Mutations in a minibinder designed against a bacterial DUF4178 domain-containing protein

Target sequence: MANLVTLSCPTCGAAIRVAGNVNSLDCEHCHNHFILENQVQKIPAAEQDKLRPLVTYTHQLGQWLRVGDYEICVHEIFEEKIKNQWMVYANVEYRNQVQTTLSCRVGQWIMFDTENYSYDGVSQSQFFEDKGRPRLSERIIAPRTGVRGWLAFKKPLQAEMERLQFLTGYMSEHTVNFMLKAESTG

Starting binder sequence: MTLRTYYANVRKARRDGKKLWVVQVVDVASRRLVDRLELPGFSERTRQAIRAMLRRRYGPSRVVFRQA

Predicted structure:
Amino acid sequence: MANLVTLSCPTCGAAIRVAGNVNSLDCEHCHNHFILENQVQKIPAAEQDKLRPLVTYTHQLGQWLRVGDYEICVHEIFEEKIKNQWMVYANVEYRNQVQTTLSCRVGQWIMFDTENYSYDGVSQSQFFEDKGRPRLSERIIAPRTGVRGWLAFKKPLQAEMERLQFLTGYMSEHTVNFMLKAESTG
Amino acid sequence: MTLRTYYANVRKARRDGKKLWVVQVVDVASRRLVDRLELPGFSERTRQAIRAMLRRRYGPSRVVFRQA
């Protein structure tokens, strides 16, 4: 192999050695799948979207998960109708087990439906205070501390919500999906 | 090989009953968000047009697209 090329992983910065004719690769350090830009024209458009973390968790409520520098737990996820608006609520908790601060932001959580449309959380207090569900407080989490709170997402009548996604940062350095409970009411 | 790379996340979204594209662009070296766009009214067939625009804006060999 005379044509090895060294690249830097766009997610984690690790050095990757690949043959010069490779269309895609998995980073052995962060496990993300990448399409090399110089080969993108040869890859069908539907396959270009495979550049994502391979980490998928089954729907396991109450289980603590290590995600990058975070420890997180999704305690419960459920649907509830409020004033003719279907909602999805999630109770989530962070622990910071590293020696530096971590960010807690509602924007780290994204709801997806079965058609892969994404939904950002809502922040209006009316979705939280009447239900005894303290809204997740956006803050910096000090070492050896944590935060717990609720997320709320509006669910359109015609949509079926499928998964709640957590992202560690802007680079999506680590991504996990929590599958919603199987629907028994159908 | 270049040390300056951008990560782009182009995801479809729903907000208040409307479909839109959310685009986030991150400078890999600094790990900072350098661009965020919300493009209402777009369909699936315009995803390729958004990706082409990002390649023109940030460099065709310097943008890696992330599914989410």

The site centres on a target strand containing Tyr117, Ser118 and Tyr119, flanked by the acidic Asp113 and Asp120. The first strand of the 68-residue binder pairs with it through backbone hydrogen bonds from Lys12 and Arg14. Nearby, a target loop presents Tyr170, Met171 and Glu173 to the binder's sheet, while the binder's fourth strand lies against target Arg52 and Pro53. All structures and outcomes here are computed, not measured. Each trial mutates the best design so far, called the incumbent, and is compared with it.

Trial 1. Tyr7 to Leu, in the binder's first strand, scores far below the starting design. Tyr7 rests against target Pro10 and Met171, whereas the Leu variant yields no reliable model of the complex. The broad aromatic ring may cover this nonpolar surface in a way a shorter, branched side chain cannot. The starting design remains the incumbent.

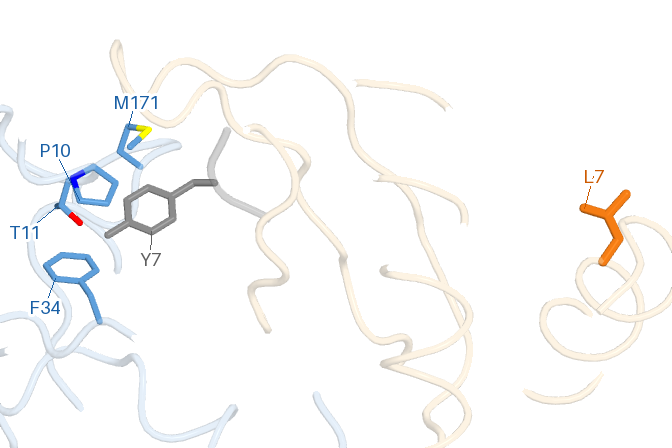
Tyr7 to Leu, overlaid on the earlier pose near target Pro10 and Met171, with the old side chain gray, the new one orange and target residues blue. In every panel, a dashed line is a polar contact in that particular model; the description keeps to bonds found in a majority of the models.

Trial 2. Lys12 to Ile, in the same strand, falls far below the incumbent and is discarded. Lys12 hydrogen-bonds to the backbone of target Glu115, lies along Asn116 and Tyr117, and pairs with Ser118 through its own backbone. With Ile, the binder cannot be placed with confidence. Although Ile generally suits strands, it lacks the reach and charged tip that this polar edge appears to favor.

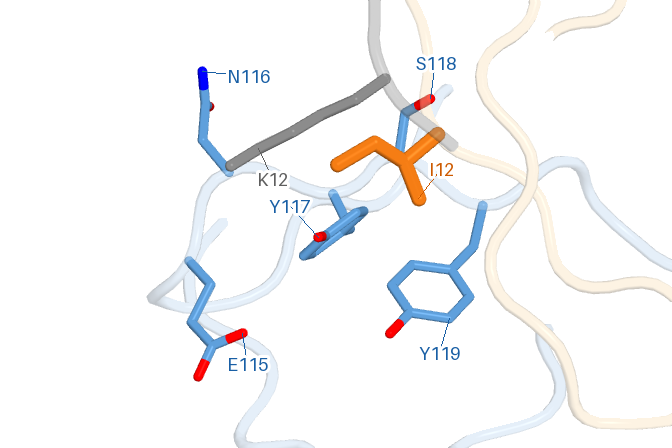
Lys12 to Ile, overlaid on the earlier pose beside target residues Glu115 to Tyr119.

Trial 3. Met1 to Val, at the binder's N terminus, scores level with the incumbent. The pose shifts, but neither residue makes a consistent contact with the target, which fits the unchanged outcome. Met1 stays.

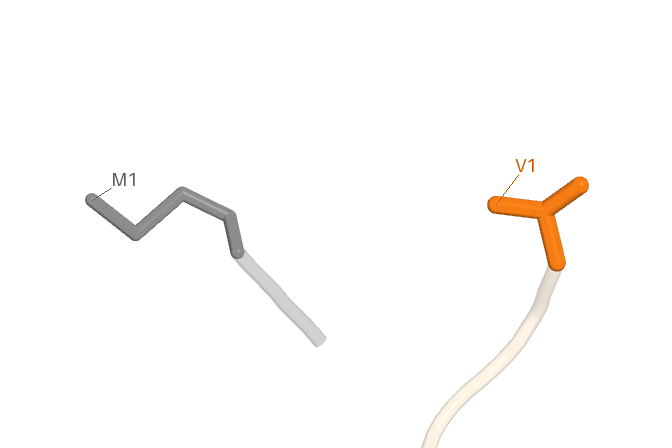
Met1 to Val, with the old binder overlaid on the new pose and no target residue close enough to draw.

Trial 4. Arg62 to Glu, in the binder's fourth strand, scores above the incumbent and is carried forward. The pose shifts, yet neither side chain touches the target steadily, so contacts do not explain the gain. One possibility is that a negative charge is better suited to a strand that runs near target Arg52.

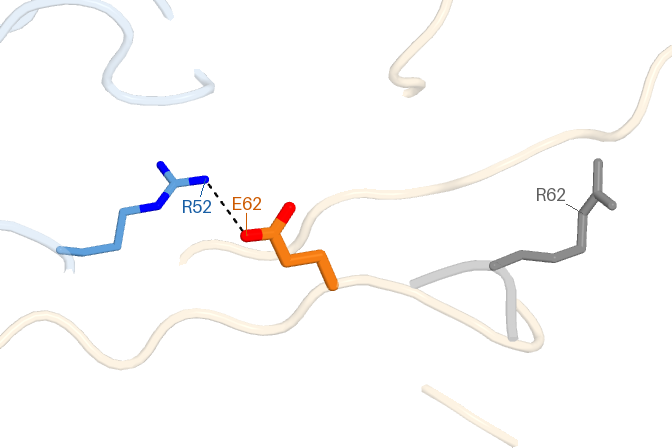
Arg62 to Glu near target Arg52, with the old binder overlaid on the new pose.

Trial 5. Thr46 to Ser, in the binder's helix, leaves the design about even with the incumbent. The mutation removes a methyl group from a position with no lasting target contact, and the accompanying shift in pose brings no advantage. Thr46 is retained.

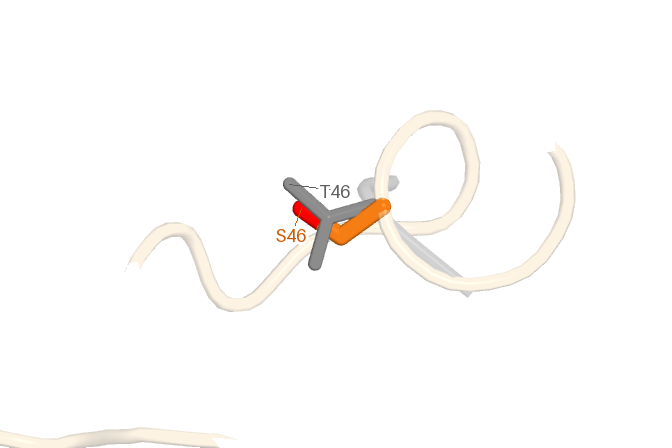
Thr46 to Ser, with no target residue close enough to draw.

Trial 6. Arg11 to Asn, in the binder's first strand, scores below the incumbent. Arg11 packs against target Ile110 and Ser118, hydrogen-bonds to Ser118 and forms a salt bridge with Asp120. The short, neutral Asn keeps only the hydrogen bond. As the pose shifts, binder Lys19 loses its hydrogen bond to target Tyr117, while new contacts appear with target Tyr170, Leu51 and Arg52. These apparently fail to make up for the losses, and Arg11 stays.

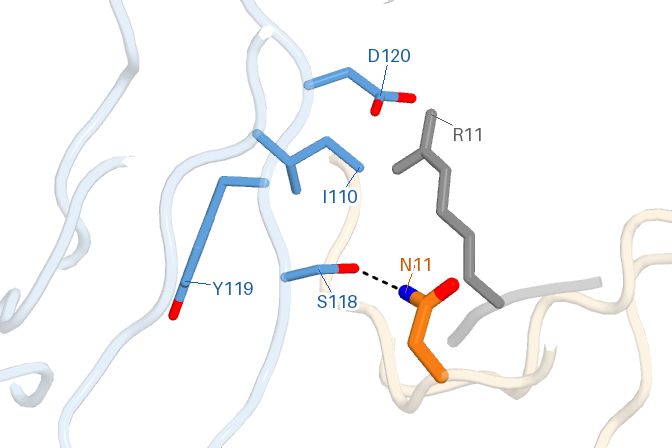
Arg11 to Asn beside target Ile110, Ser118, Tyr119 and Asp120.

Trial 7. Ser43 to Thr, in a binder loop, scores about the same as the incumbent and is not adopted. The pose moves, but the added methyl group finds no stable partner on the target, and Ser had none either.

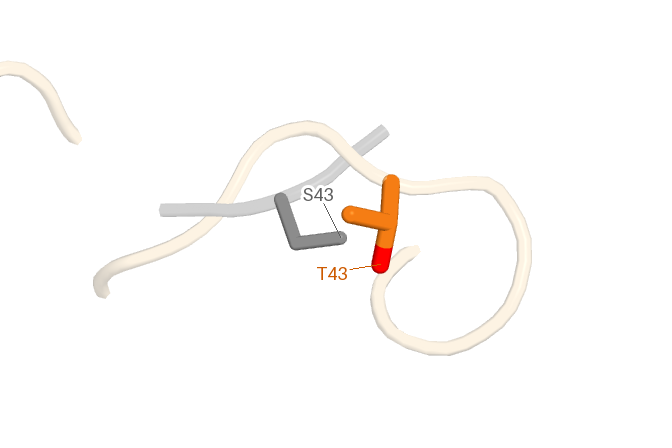
Ser43 to Thr, with no target residue close enough to draw.

Trial 8. Ala13 to Glu, in the binder's first strand, drops the design far below the incumbent. Ala13 only grazes target Tyr117 and Ser118. Glu brings a negative charge close to target Asp120, and the binder adopts a different pose. Charge repulsion is a likely cause, perhaps compounded by extra bulk in the middle of the paired strand. Ala13 is kept.

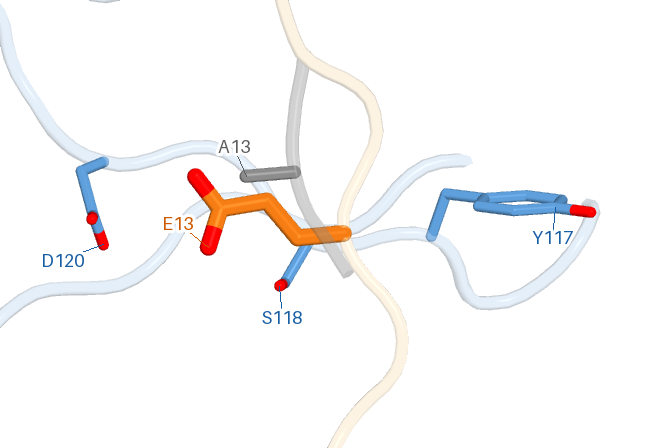
Ala13 to Glu beside target Tyr117, Ser118 and Asp120.

Trial 9. Arg11 to Lys scores below the incumbent and is set aside. Lys preserves the positive charge but only leans on target Ser118, giving up the hydrogen bond, the Ile110 packing and the Asp120 salt bridge. In the shifted pose, binder Asp16 and Arg66 also lose their links to target Lys154 and Gln165, respectively. Together with the Asn result, this suggests that neither a hydrogen bond nor a charge is enough alone: the long Arg side chain and its flat guanidinium group engage several partners at once.

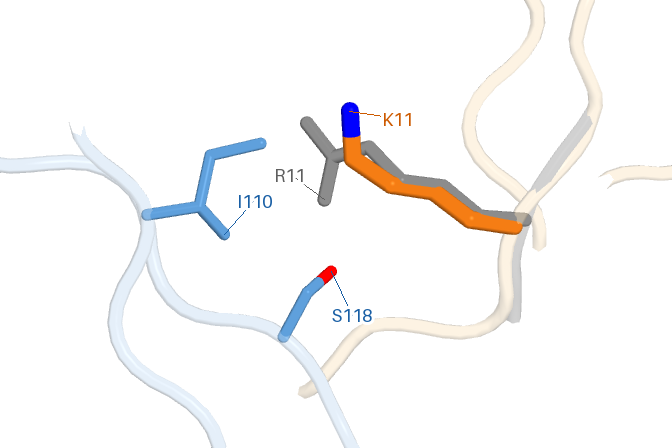
Arg11 to Lys near target Ile110 and Ser118, with the old binder overlaid on the new pose.

Trial 10. Val64 to Ile, in the binder's fourth strand, lifts the design above the incumbent, which it replaces. Val has no persistent target contact, whereas Ile, one carbon larger and equally suited to a strand, packs against target Arg52. The pose adjusts so that binder Asn9 and Arg66 hydrogen-bond to the backbone of target Tyr170 and Met171, respectively, and binder Glu44 forms a salt bridge with target Lys50. Binder Glu38 also escapes an unfavorable approach to target Asp120, although the contacts of binder Val26 with Met171 and of Arg66 with Gln165 are lost. The gain may reflect this reseating as much as the new packing.

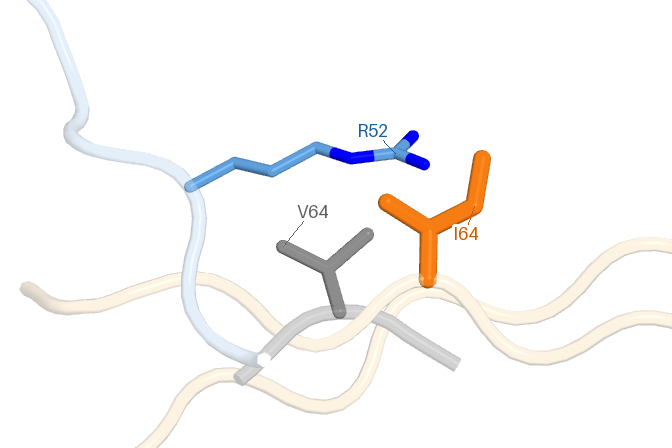
Val64 to Ile beside target Arg52, with the old binder overlaid on the new pose.

Trial 11. Tyr7 to Leu, now in the design carrying Glu62 and Ile64, scores far below the incumbent. Here Tyr7 packs only against target Met171, yet its replacement again leaves no dependable pose. The repeated result points to a role for the ring against Met171, or possibly in supporting the binder's own sheet. Tyr7 stays.

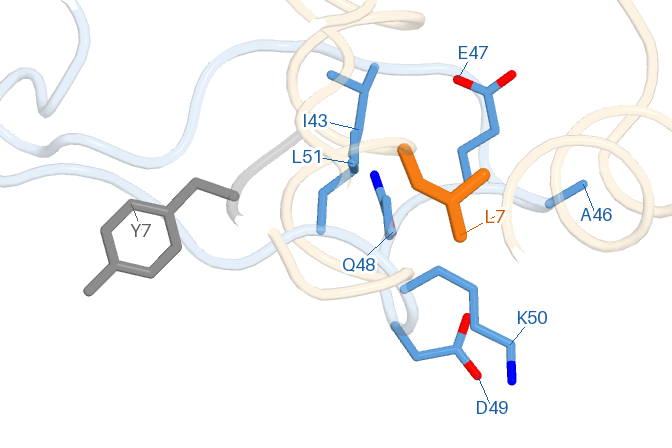
Tyr7 to Leu, overlaid on the earlier pose, with target Ile43 and Ala46 to Leu51 drawn.

Trial 12. Asp35 to Glu, in the binder's third strand, lands far below the incumbent and is dropped. Neither residue holds a contact with the target. The pose shifts, restoring the packing of binder Val26 on target Met171 and breaking the salt bridge from binder Glu44 to target Lys50. These small changes do not readily account for so large a loss.

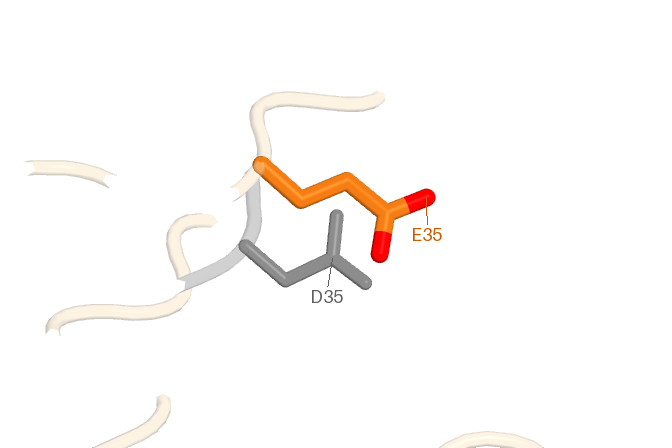
Asp35 to Glu, with no target residue close enough to draw.

Trial 13. With Arg66 to Gln, in the binder's fourth strand, the design scores far below the incumbent. Arg66 packs against target Leu54 and hydrogen-bonds to the backbone of Met171, while the shorter, neutral Gln sustains neither contact. The pose shifts, and binder Asn9 and Glu44 lose their links to target Tyr170 and Lys50. Arg66 thus appears to brace the binder across two target loops, and it is retained.

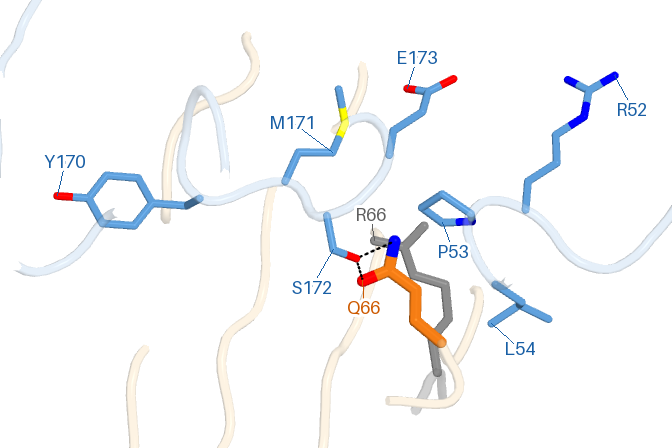
Arg66 to Gln near target Arg52 to Leu54 and Tyr170 to Glu173.

Trial 14. Ser43 to Thr, applied to the present incumbent, scores on a par with it and is not kept. Ser43 now brushes target Glu47, and Thr gives up that marginal contact. The salt bridge from binder Glu44 to target Lys50 also disappears without evident cost, suggesting that it contributes little.

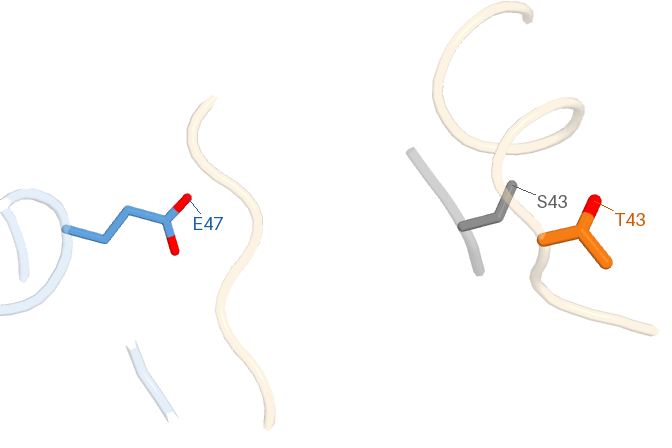
Ser43 to Thr near target Glu47.

Trial 15. Arg31 to Tyr, in the binder's third strand, comes in below the incumbent. Arg31 lies against target Met171 and forms a salt bridge with Glu173, whereas Tyr only skims Tyr170. Binder Arg66 switches its hydrogen bond from the backbone of target Met171 to that of Ser172, binder Gln67 gains backbone pairing with target Leu54, and the Glu44 salt bridge is lost. A flexible, positive side chain seems to suit this partly acidic loop better than a neutral ring, and Arg31 stays.

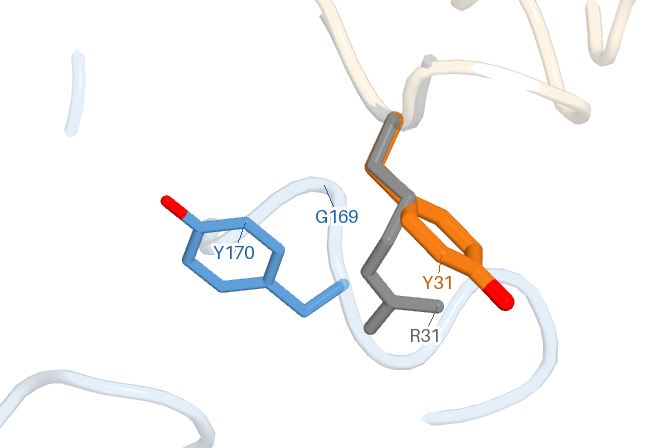
Arg31 to Tyr near target Gly169 and Tyr170, with the old binder overlaid on the new pose.

The best design carries two mutations, Arg62 to Glu and Val64 to Ile. It scores far above the starting design, and its interface is predicted with confidence.

Final binder sequence: MTLRTYYANVRKARRDGKKLWVVQVVDVASRRLVDRLELPGFSERTRQAIRAMLRRRYGPSEVIFRQA

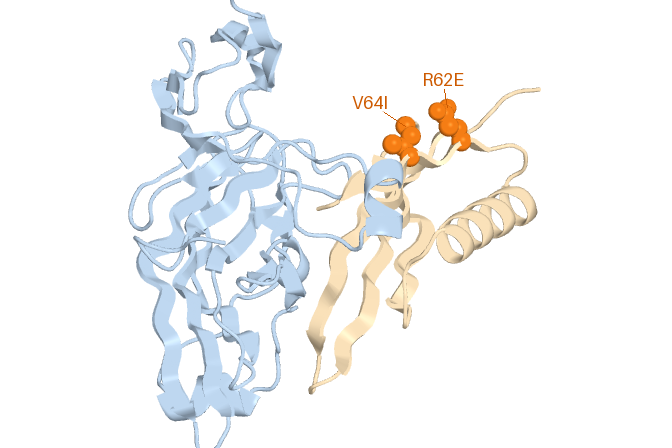
The final complex, with the target pale blue, the binder pale orange and the side chains that differ from the start shown as orange spheres.

For this target, the predictions favor a binder strand that pairs with target Ser118 and offers long, basic side chains to the surrounding surface. Binder Arg11 reaches Asp120 and Lys12 reaches the Glu115 backbone. Binder Arg14, which was not varied, forms salt bridges with Asp113 and Glu115. Between Lys12 and Arg14, the small, neutral Ala13 is preferred to an acid.

At the target's Tyr170 to Glu173 loop, the models favor the aromatic binder Tyr7 against Met171, Arg31 paired with Glu173, and Arg66 spanning Leu54 and the Met171 backbone. Near target Arg52, they prefer Ile at binder position 64 for packing and Glu at 62 for less certain reasons.

Binder positions 1, 43 and 46 tolerate the conservative mutations tried. The predictions argue against adding negative charge beside target Asp120, replacing the contacting arginines (even with Lys at position 11), or putting aliphatic side chains in place of binder Tyr7 and Lys12. The result at binder Asp35 also cautions against assuming that a position without target contacts is free to change.